The target is a MarR family DNA-binding transcriptional regulator from Actinomycetes: MDSELADLVHRVGRRLKHGYAAGFAPLGLSPGQARALGAIARAGEPLRMVQLADALRIAPRSVTSVIDSLEEAGFVRRDVDPANRRSTLVSLTREGQDAVTEVAEIRRDVATHTFGVLTEEQQGRLADLLRAVDAD

The starting binder is an antibody Fv: VH: QVQLVQSGAEVKKPGASVKVSCKASGYNILLRRIEWVRQAPRQGLEWMGEILPRLLKIRLNQKFKDRVTMTRDTSTSTVYMELSSLRSEDTAVYYCARKSNKGYFDYWGQGTLVTVSS VL: DIVMTQTPLSLSVTPGQPASISCRSSQSLLDSNGHTRLYWYLHKPGQPPQLLIYEASNRYSGVPDRFSGSGSGTDFTLKISRVEAEDVGVYYCMQDLTDPRTFGGGTKVEIK

Backbone model:
């Protein structure tokens, strides 16, 4: 029973991850790039690379690679931080804002497909149980 | 060297269509928006719209109401703007320009004169 | 649509003298990230337009330092500290905040 539950949660998680990757591919986005765009969008203001690394819980070197890719794709821009000329601020382009909107729609569609076999009541109960497990 | 090269001048009759090409070199055409701007004789600059080739996303000046179509051909690094139902007031020089991530148009094509006359 | 109003419509300037061009927008051009979406272009006869100033005050690479931009909100100014013969043409402000992108009506600069 316990190992079966863990396996089921893992398999559902892999279905979600696979659905996101498949949905983002036509946009030219990896799941990590989509997460970074979302984090910049939620900030509502330009972020320093350190702030973004903290928000994504990844190493600063990994943030640089993701932002390089997003800048090359036209989704973000860099500016010199006026308070510290050796650091940069990252913000969304208009392109990036459009991409964030599409990513949100894709995530919603994947979730609907994955959990749509459950009623709304059942989804609510599942969410409560998962929150209880995640609460530590 | 980033360069945008446009197709040659055209003479058209009212009611016809014109398709202007803009071929990019020196960068990957998928990475930046291409803007279309025109200037009629003795008039100012007028933004027509833009295409993001990566996503094939198009934004148009509503003044042109369905008369403008934009497409791309990634294999030839070329974008196209087609203006239909031409009128004499569509006589203008048509420019393509690359848009930077900071919103400015940094490289411009040489311009394409389209003359609409009966 | 954001209306961009330029003044004056034309300038006739003695070589070596300063010139100043005003651009007013019908609404603030400040975006949510703190960038002012105002741009200046010069359109010389027989050439495509060329960028001078981006985001109100930043000089584009290769643009001479006699060109400067200032302003915020709805009121913007392009200044040429000493007008030279190669500065002749029509100057346009443009906003990049909302669709449609709109240009000012232009300011023609000529040499006396």
């Amino acid at each position: 029973m316990d190992s079966e539950l863990a396996d089921l949660v893992h398999r559902v998680g892999r279905r979600l991850k696979h659905g996101y990757a498949a949905g983002f591919a036509p946009l030219g986005l990896s799941p990590g790039q989509a997460r970074a765009l979302g984090a910049i969008a939620r900030a509502g203001e330009p972020l320093r690379m350190v702030q973004l690394a903290d928000a994504l819980r990844i190493a600063p070197r990994s943030v640089t690679s993701v932002i390089d890719s997003l800048e090359e794709a036209g989704f973000v821009r860099r500016d010199v931080d006026p308070a510290n000329r050796r650091s940069t601020l990252v913000s969304l382009t208009r392109e990036g804002q459009d991409a964030v909107t599409e990513v949100a729609e894709i995530r919603r569609d994947v979730a609907t497909h994955t959990f749509g076999v459950l009623t709304e009541e059942q989804q609510g109960r599942l969410a409560d149980l998962l929150r209880a497990v995640d609460a530590d | 060297q980033v360069q945008l090269v446009q197709s040659g001048a055209e003479v058209k009759k009212p009611g016809a269509s014109v398709k202007v090409s803009c071929k990019a070199s020196g960068y990957n055409i998928l990475l930046r928006r291409i803007e279309w701007v025109r200037q009629a004789p003795r008039q100012g600059l007028e933004w027509m719209g833009e295409i993001l080739p990566r996503l094939l996303k198009i934004r148009l000046n509503q003044k042109f109401k369905d008369r403008v179509t934009m497409t791309r051909d990634t294999s030839t690094s070329t974008v196209y703007m087609e203006l239909s139902s031409l009128r004499s007031e569509d006589t203008a020089v048509y420019y393509c320009a690359r848009k930077s991530n900071k919103g400015y148009f940094d490289y411009w094509g040489q311009g394409t004169l389209v003359t609409v006359s009966s | 649509d954001i209306v961009m109003t330029q003044t004056p419509l034309s300038l006739s300037v003695t070589p070596g003298q300063p010139a100043s061009i005003s651009c007013r927008s019908s609404q603030s051009l400040l975006d949510s990230n703190g960038h002012t979406r105002l741009y200046w272009y010069l359109h010389k006869p027989g050439q495509p337009p060329q960028l001078l100033i981006y985001e109100a005050s930043n000089r584009y690479s290769g643009v001479p330092d006699r060109f400067s931009g200032s302003g915020s909100g709805t009121d913007f100014t392009l200044k040429i500290s000493r007008v030279e013969a190669e500065d002749v043409g029509v100057y346009y402000c443009m906003q990049d905040l909302t669709d449609p992108r709109t240009f000012g009506g232009g300011t023609k600069v000529e040499i006396k």

The site centers on target residues Glu71 to Asp79, which run from a helix into a strand, and on a second helix carrying Arg94, Glu95 and Asp98. Binder residues are labeled heavy or light, and numbering is sequential along each chain. All structures and binding changes come from computational prediction, and none is measured. Each round edits the template, the best design so far.

Round 1 changes light threonine 98 to alanine, and predicted affinity turns out essentially unchanged. Neither side chain keeps a steady contact with the target from this CDR-L3 position, which probably explains the indifference. The template keeps threonine.

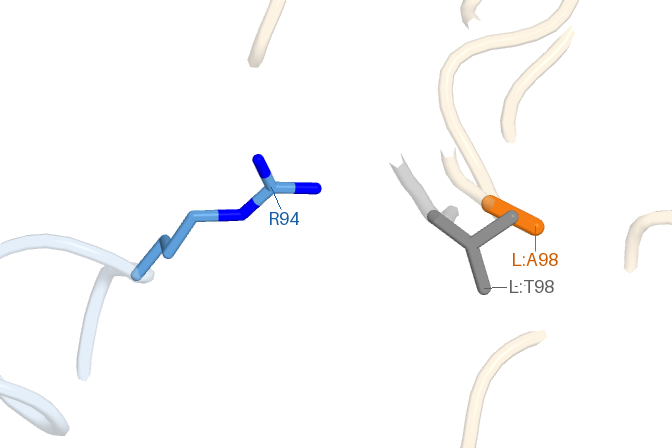
Light threonine 98 to alanine near target Arg94, with the old side chain gray, the new one orange and the target blue. Throughout, dashed lines are the polar contacts of just the one model drawn; some don't hold up in repeat predictions, and the text doesn't count them.

Round 2 combines heavy arginine 54 to methionine, light glutamate 55 to tyrosine, light threonine 98 to tyrosine and light aspartate 99 to glutamate. In predicted binding, this is a large step backward from the template. The variant cannot be placed reliably on the target. In the template, light Glu55 and light Asp99 form salt bridges with target Arg77 and Arg94, respectively, while heavy Arg54 rests against target Ala73 and Phe75. Disturbing any of these could contribute.

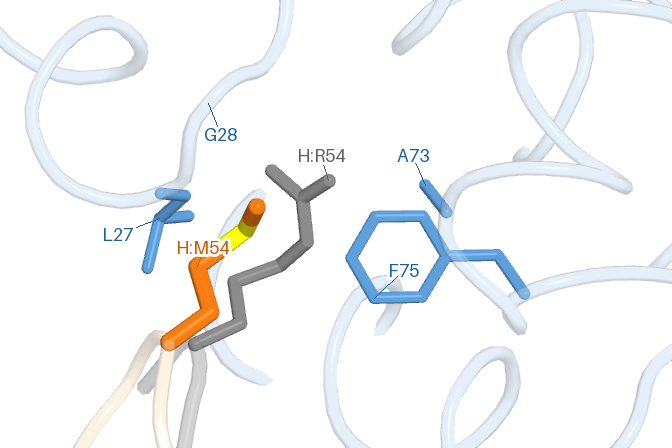
Heavy arginine 54 to methionine, overlaid on the template's pose near target Ala73 and Phe75.

Round 3 assesses heavy arginine 32 to lysine, light asparagine 33 to valine, light glutamate 55 to tyrosine and light leucine 97 to arginine, and modelled binding is far weaker than the template's. No dependable arrangement emerges. The edits put at risk heavy Arg32's hydrogen bond to the target Glu72 backbone, light Asn33's packing against target Pro46 and Ser91, and again the bridge to target Arg77.

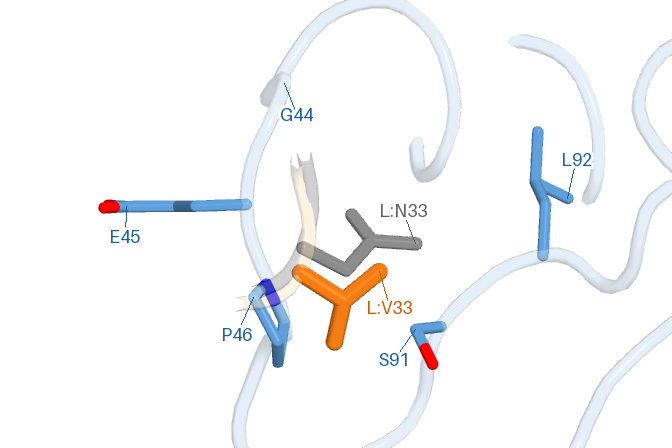
Light asparagine 33 to valine, overlaid on the template's pose near target Pro46 and Ser91.

In round 4, the binder carries heavy leucine 52 to phenylalanine, and its predicted association is strongly favored over the template's. Leucine at this CDR-H2 position contacts only target Glu95. Phenylalanine keeps that contact and also reaches target Phe75, which heavy Arg54 relinquishes. The larger, flat ring plausibly fills the space beside the target's aromatic side chain better. This variant becomes the template.

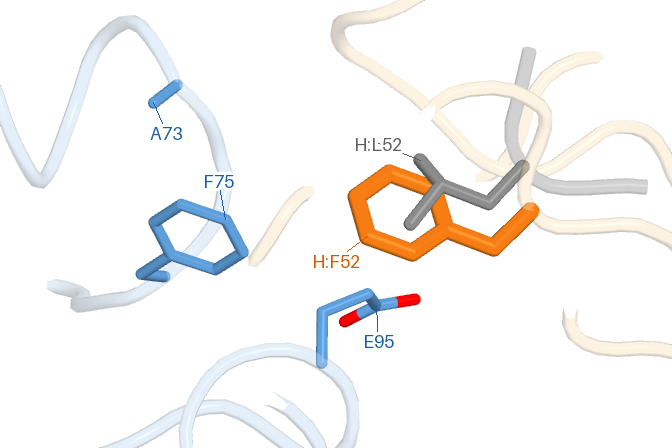
Heavy leucine 52 to phenylalanine, with target Ala73, Phe75 and Glu95.

Once round 5 changes light glutamate 55 to arginine, the binder is expected to bind far more loosely. The CDR-L2 glutamate pairs with target Arg77, despite lying near target Asp79. The variant's placement is uncertain, but reversing the charge probably turns that pairing into repulsion. Glutamate stays.

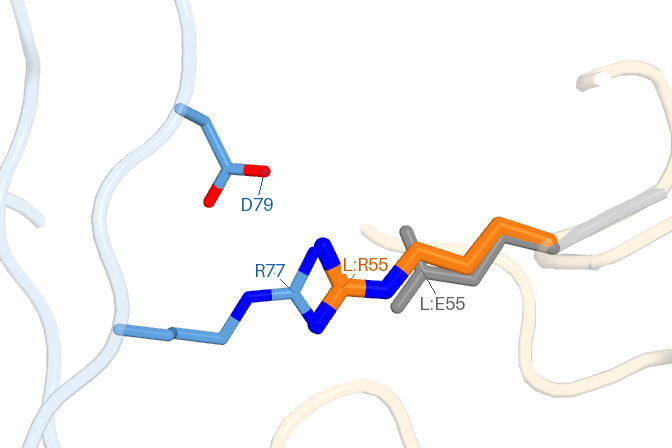
Light glutamate 55 to arginine, overlaid on the template's pose near target Arg77 and Asp79.

Round 6 changes heavy arginine 33 to glutamate, heavy arginine 54 to alanine, heavy lysine 102 to serine and light leucine 97 to isoleucine. Computed affinity turns out much lower, with no trustworthy geometry. In the template, heavy Arg33 pairs with target Glu95, while heavy Lys102 pairs with target Asp79 and hydrogen-bonds to the target Arg78 backbone. Removing positive partners from both acids is a plausible cause, though no edit is isolated.

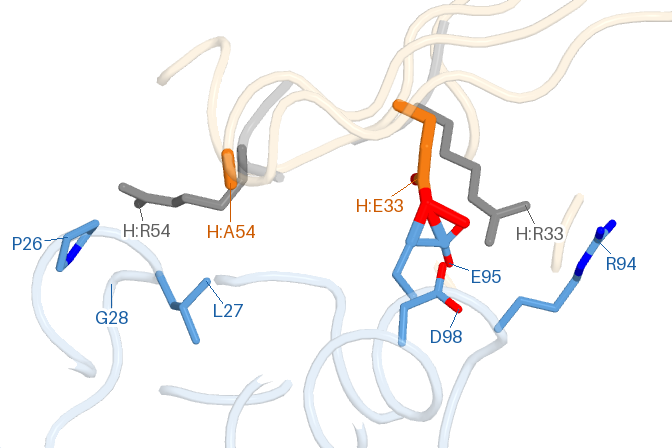
Heavy arginine 33 to glutamate and heavy arginine 54 to alanine, with target Leu27, Arg94 and Glu95.

Round 7 brings heavy leucine 31 to valine, heavy leucine 55 to arginine, heavy asparagine 101 to phenylalanine and light serine 32 to glycine. For modelled binding, the set is a major setback, and the new contacts cannot be assigned. Phenylalanine lacks the polar group with which heavy Asn101 can bond to the target backbone, and arginine puts a charge where heavy Leu55 meets target Leu27. Either may matter.

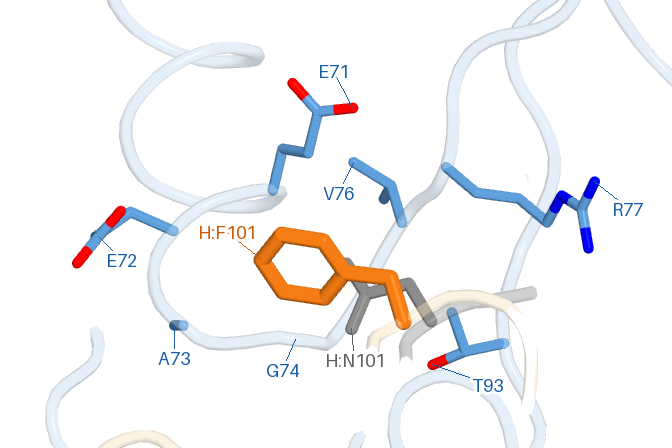
Heavy asparagine 101 to phenylalanine, with target Glu71, Gly74, Val76 and Thr93.

Round 8 examines heavy asparagine 101 to leucine alone, and predicted binding is much weaker than the template's. Leucine preserves this CDR-H3 residue's packing against target Gly74 and Thr93 but loses its hydrogen bonds to the backbone of target Glu71 and Val76. Neighboring heavy Lys102 also loses its bond to target Arg78. Because leucine and asparagine are similar in size, the amide appears to be what counts, and it is retained.

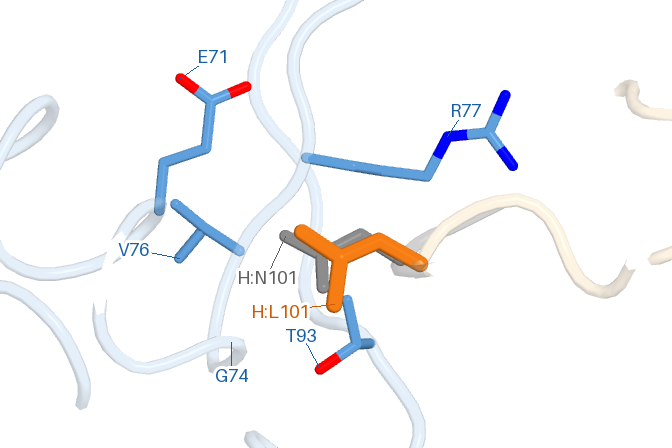
Heavy asparagine 101 to leucine, with target Glu71, Gly74, Val76 and Thr93.

With heavy leucine 55 to tyrosine in round 9, computed association is strongly disfavored relative to the template. The CDR-H2 leucine lies against target Leu27 and Asp98, whereas tyrosine keeps only Leu27. Packing also disappears between heavy Arg33 and target Arg94, and between heavy Arg54 and target Leu27, suggesting that the bulkier ring displaces its neighbors. Leucine stays.

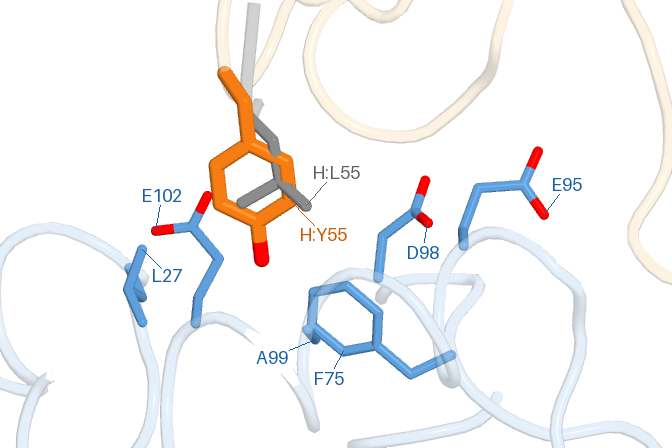
Heavy leucine 55 to tyrosine, with target Leu27 and Asp98.

Once round 10 changes heavy leucine 31 to asparagine, the binder is predicted to bind more tightly. The template's CDR-H1 leucine touches only target Ala73. Asparagine also packs against target Glu72 and hydrogen-bonds to its side chain and backbone. Elsewhere, heavy Glu50 gains a salt bridge to target Arg94, heavy Arg54 regains target Phe75, and heavy Leu55 reaches target Ala99. The gain may reflect this broader fit rather than the hydrogen bonds themselves. This variant becomes the template.

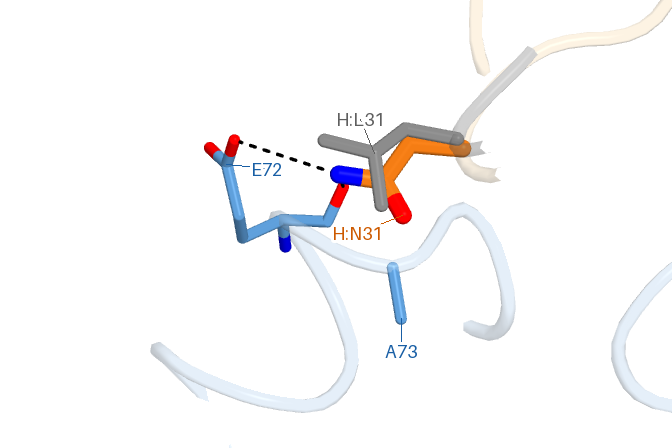
Heavy leucine 31 to asparagine, with target Glu72 and Ala73.

Round 11 changes heavy asparagine 31 to leucine, heavy arginine 54 to alanine, heavy arginine 59 to phenylalanine and light aspartate 99 to tyrosine. Predicted affinity turns out far lower, and the complex has no reliable structure. Besides undoing the previous edit, the set removes the charges that pair heavy Arg59 with target Asp98 and light Asp99 with target Arg94, so several losses may add up.

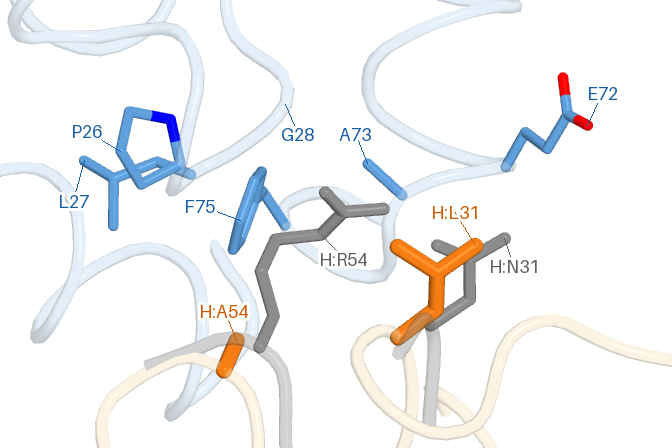
Heavy asparagine 31 to leucine and heavy arginine 54 to alanine, with target Leu27, Glu72 and Phe75.

Round 12, heavy arginine 54 to phenylalanine, is a large step backward in computed binding. Arginine spans target Leu27 and Phe75, but the ring contacts only Leu27. Heavy Asn31 also stops packing against target Glu72, as does heavy Leu55 against target Leu27. A long, flexible side chain seems to suit this surface better than a rigid ring, and arginine stays.

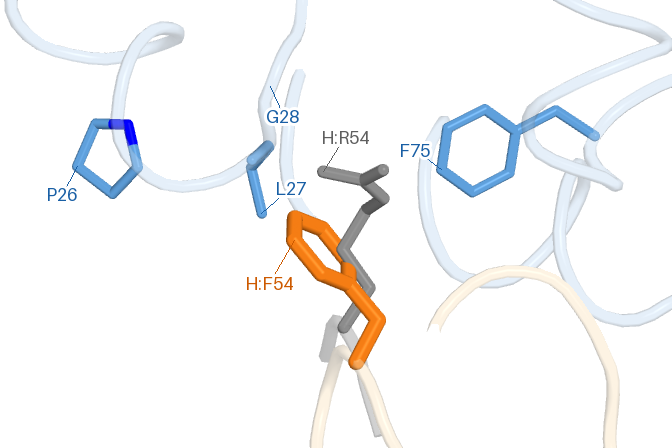
Heavy arginine 54 to phenylalanine, with target Leu27 and Phe75.

Round 13 assesses heavy asparagine 31 to leucine, heavy phenylalanine 52 to lysine, heavy arginine 59 to lysine and light asparagine 33 to serine, and predicted binding is far weaker than the template's. The hydrogen bonds from heavy position 31 vanish, heavy Lys52 only grazes target Phe75 and Glu95, and light Ser33 scarcely reaches target Pro46. Heavy Lys59 keeps the bridge to target Asp98 but not the packing against target Arg94, whose salt bridge shifts from heavy Glu50 to light Asp96. Thinner contact overall is the likely cost.

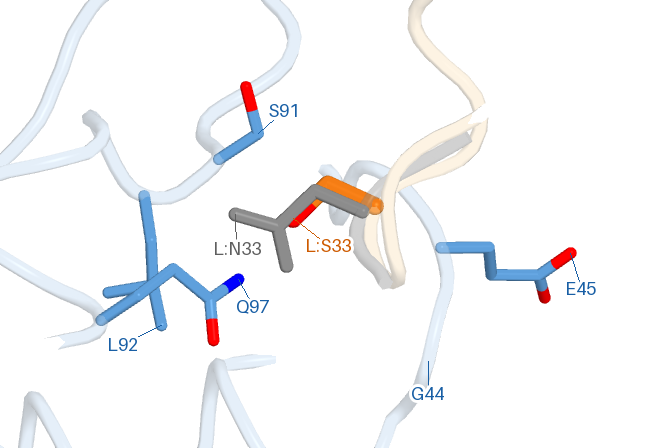
Light asparagine 33 to serine near target Ser91 and Leu92, with the template overlaid on the variant's pose.

In round 14, the binder carries heavy arginine 33 to alanine, heavy serine 100 to alanine, light histidine 35 to phenylalanine and light proline 100 to leucine. Its modelled association is favored over the template's. Heavy Ala33 gives up salt bridges to target Glu95 and Asp98 but removes a positive charge near target Arg94. Heavy Lys99 now pairs with target Glu95, though it too approaches Arg94, and heavy Glu50 loses its bridge. In CDR-L1, light Phe35 keeps the contact with target Arg77 and trades a hydrogen bond to target Asp79 for packing. Neither position 100 makes steady contact. These mixed changes do not clearly explain the gain, and all four edits enter the template together.

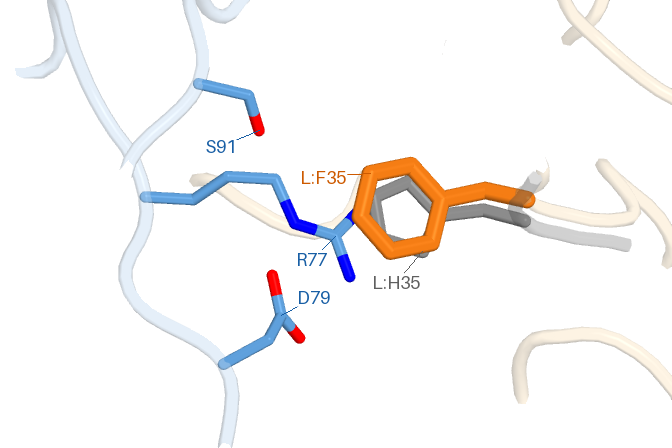
Light histidine 35 to phenylalanine, with target Arg77, Asp79 and Ser91.

Once round 15 changes heavy asparagine 31 to isoleucine, the binder is expected to bind about as before. Isoleucine still packs against target Glu72 and Ala73, although the hydrogen bonds disappear and heavy Arg54 loses target Phe75. Covering both helix residues may therefore matter more than polarity. The template keeps asparagine.

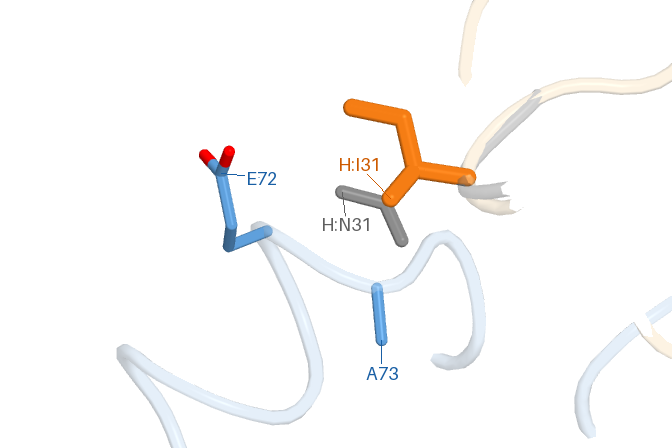
Heavy asparagine 31 to isoleucine, with target Glu72 and Ala73.

The round 14 design ranks highest in the series, with predicted binding far stronger than at the start. It carries heavy Asn31, Ala33, Phe52 and Ala100, and light Phe35 and Leu100: VH: QVQLVQSGAEVKKPGASVKVSCKASGYNILNRAIEWVRQAPRQGLEWMGEIFPRLLKIRLNQKFKDRVTMTRDTSTSTVYMELSSLRSEDTAVYYCARKANKGYFDYWGQGTLVTVSS VL: DIVMTQTPLSLSVTPGQPASISCRSSQSLLDSNGFTRLYWYLHKPGQPPQLLIYEASNRYSGVPDRFSGSGSGTDFTLKISRVEAEDVGVYYCMQDLTDLRTFGGGTKVEIK

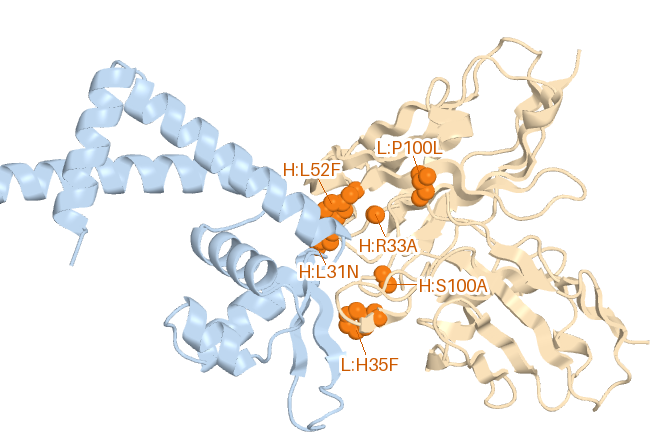
The final complex, with the target pale blue, the binder pale orange and side chains that differ from the start as orange spheres.

Against this target, the predictions favor fitted packing over target Leu27 and Phe75: an aromatic ring at heavy 52, a flexible arginine at heavy 54 and leucine at heavy 55. They favor an amide at heavy 101 to bond with exposed target backbone, and either asparagine or isoleucine at heavy 31 against target Glu72 and Ala73. Complementary charges surround these contacts. Acids at light 55, 96 and 99 meet target Arg77 and Arg94, while bases at heavy 59, 99 and 102 meet target Asp98, Glu95 and Asp79, although only light 55 is tested alone. The predictions argue against a positive charge at light 55, a hydrophobic replacement at heavy 101, and aromatic rings at heavy 54 or 55.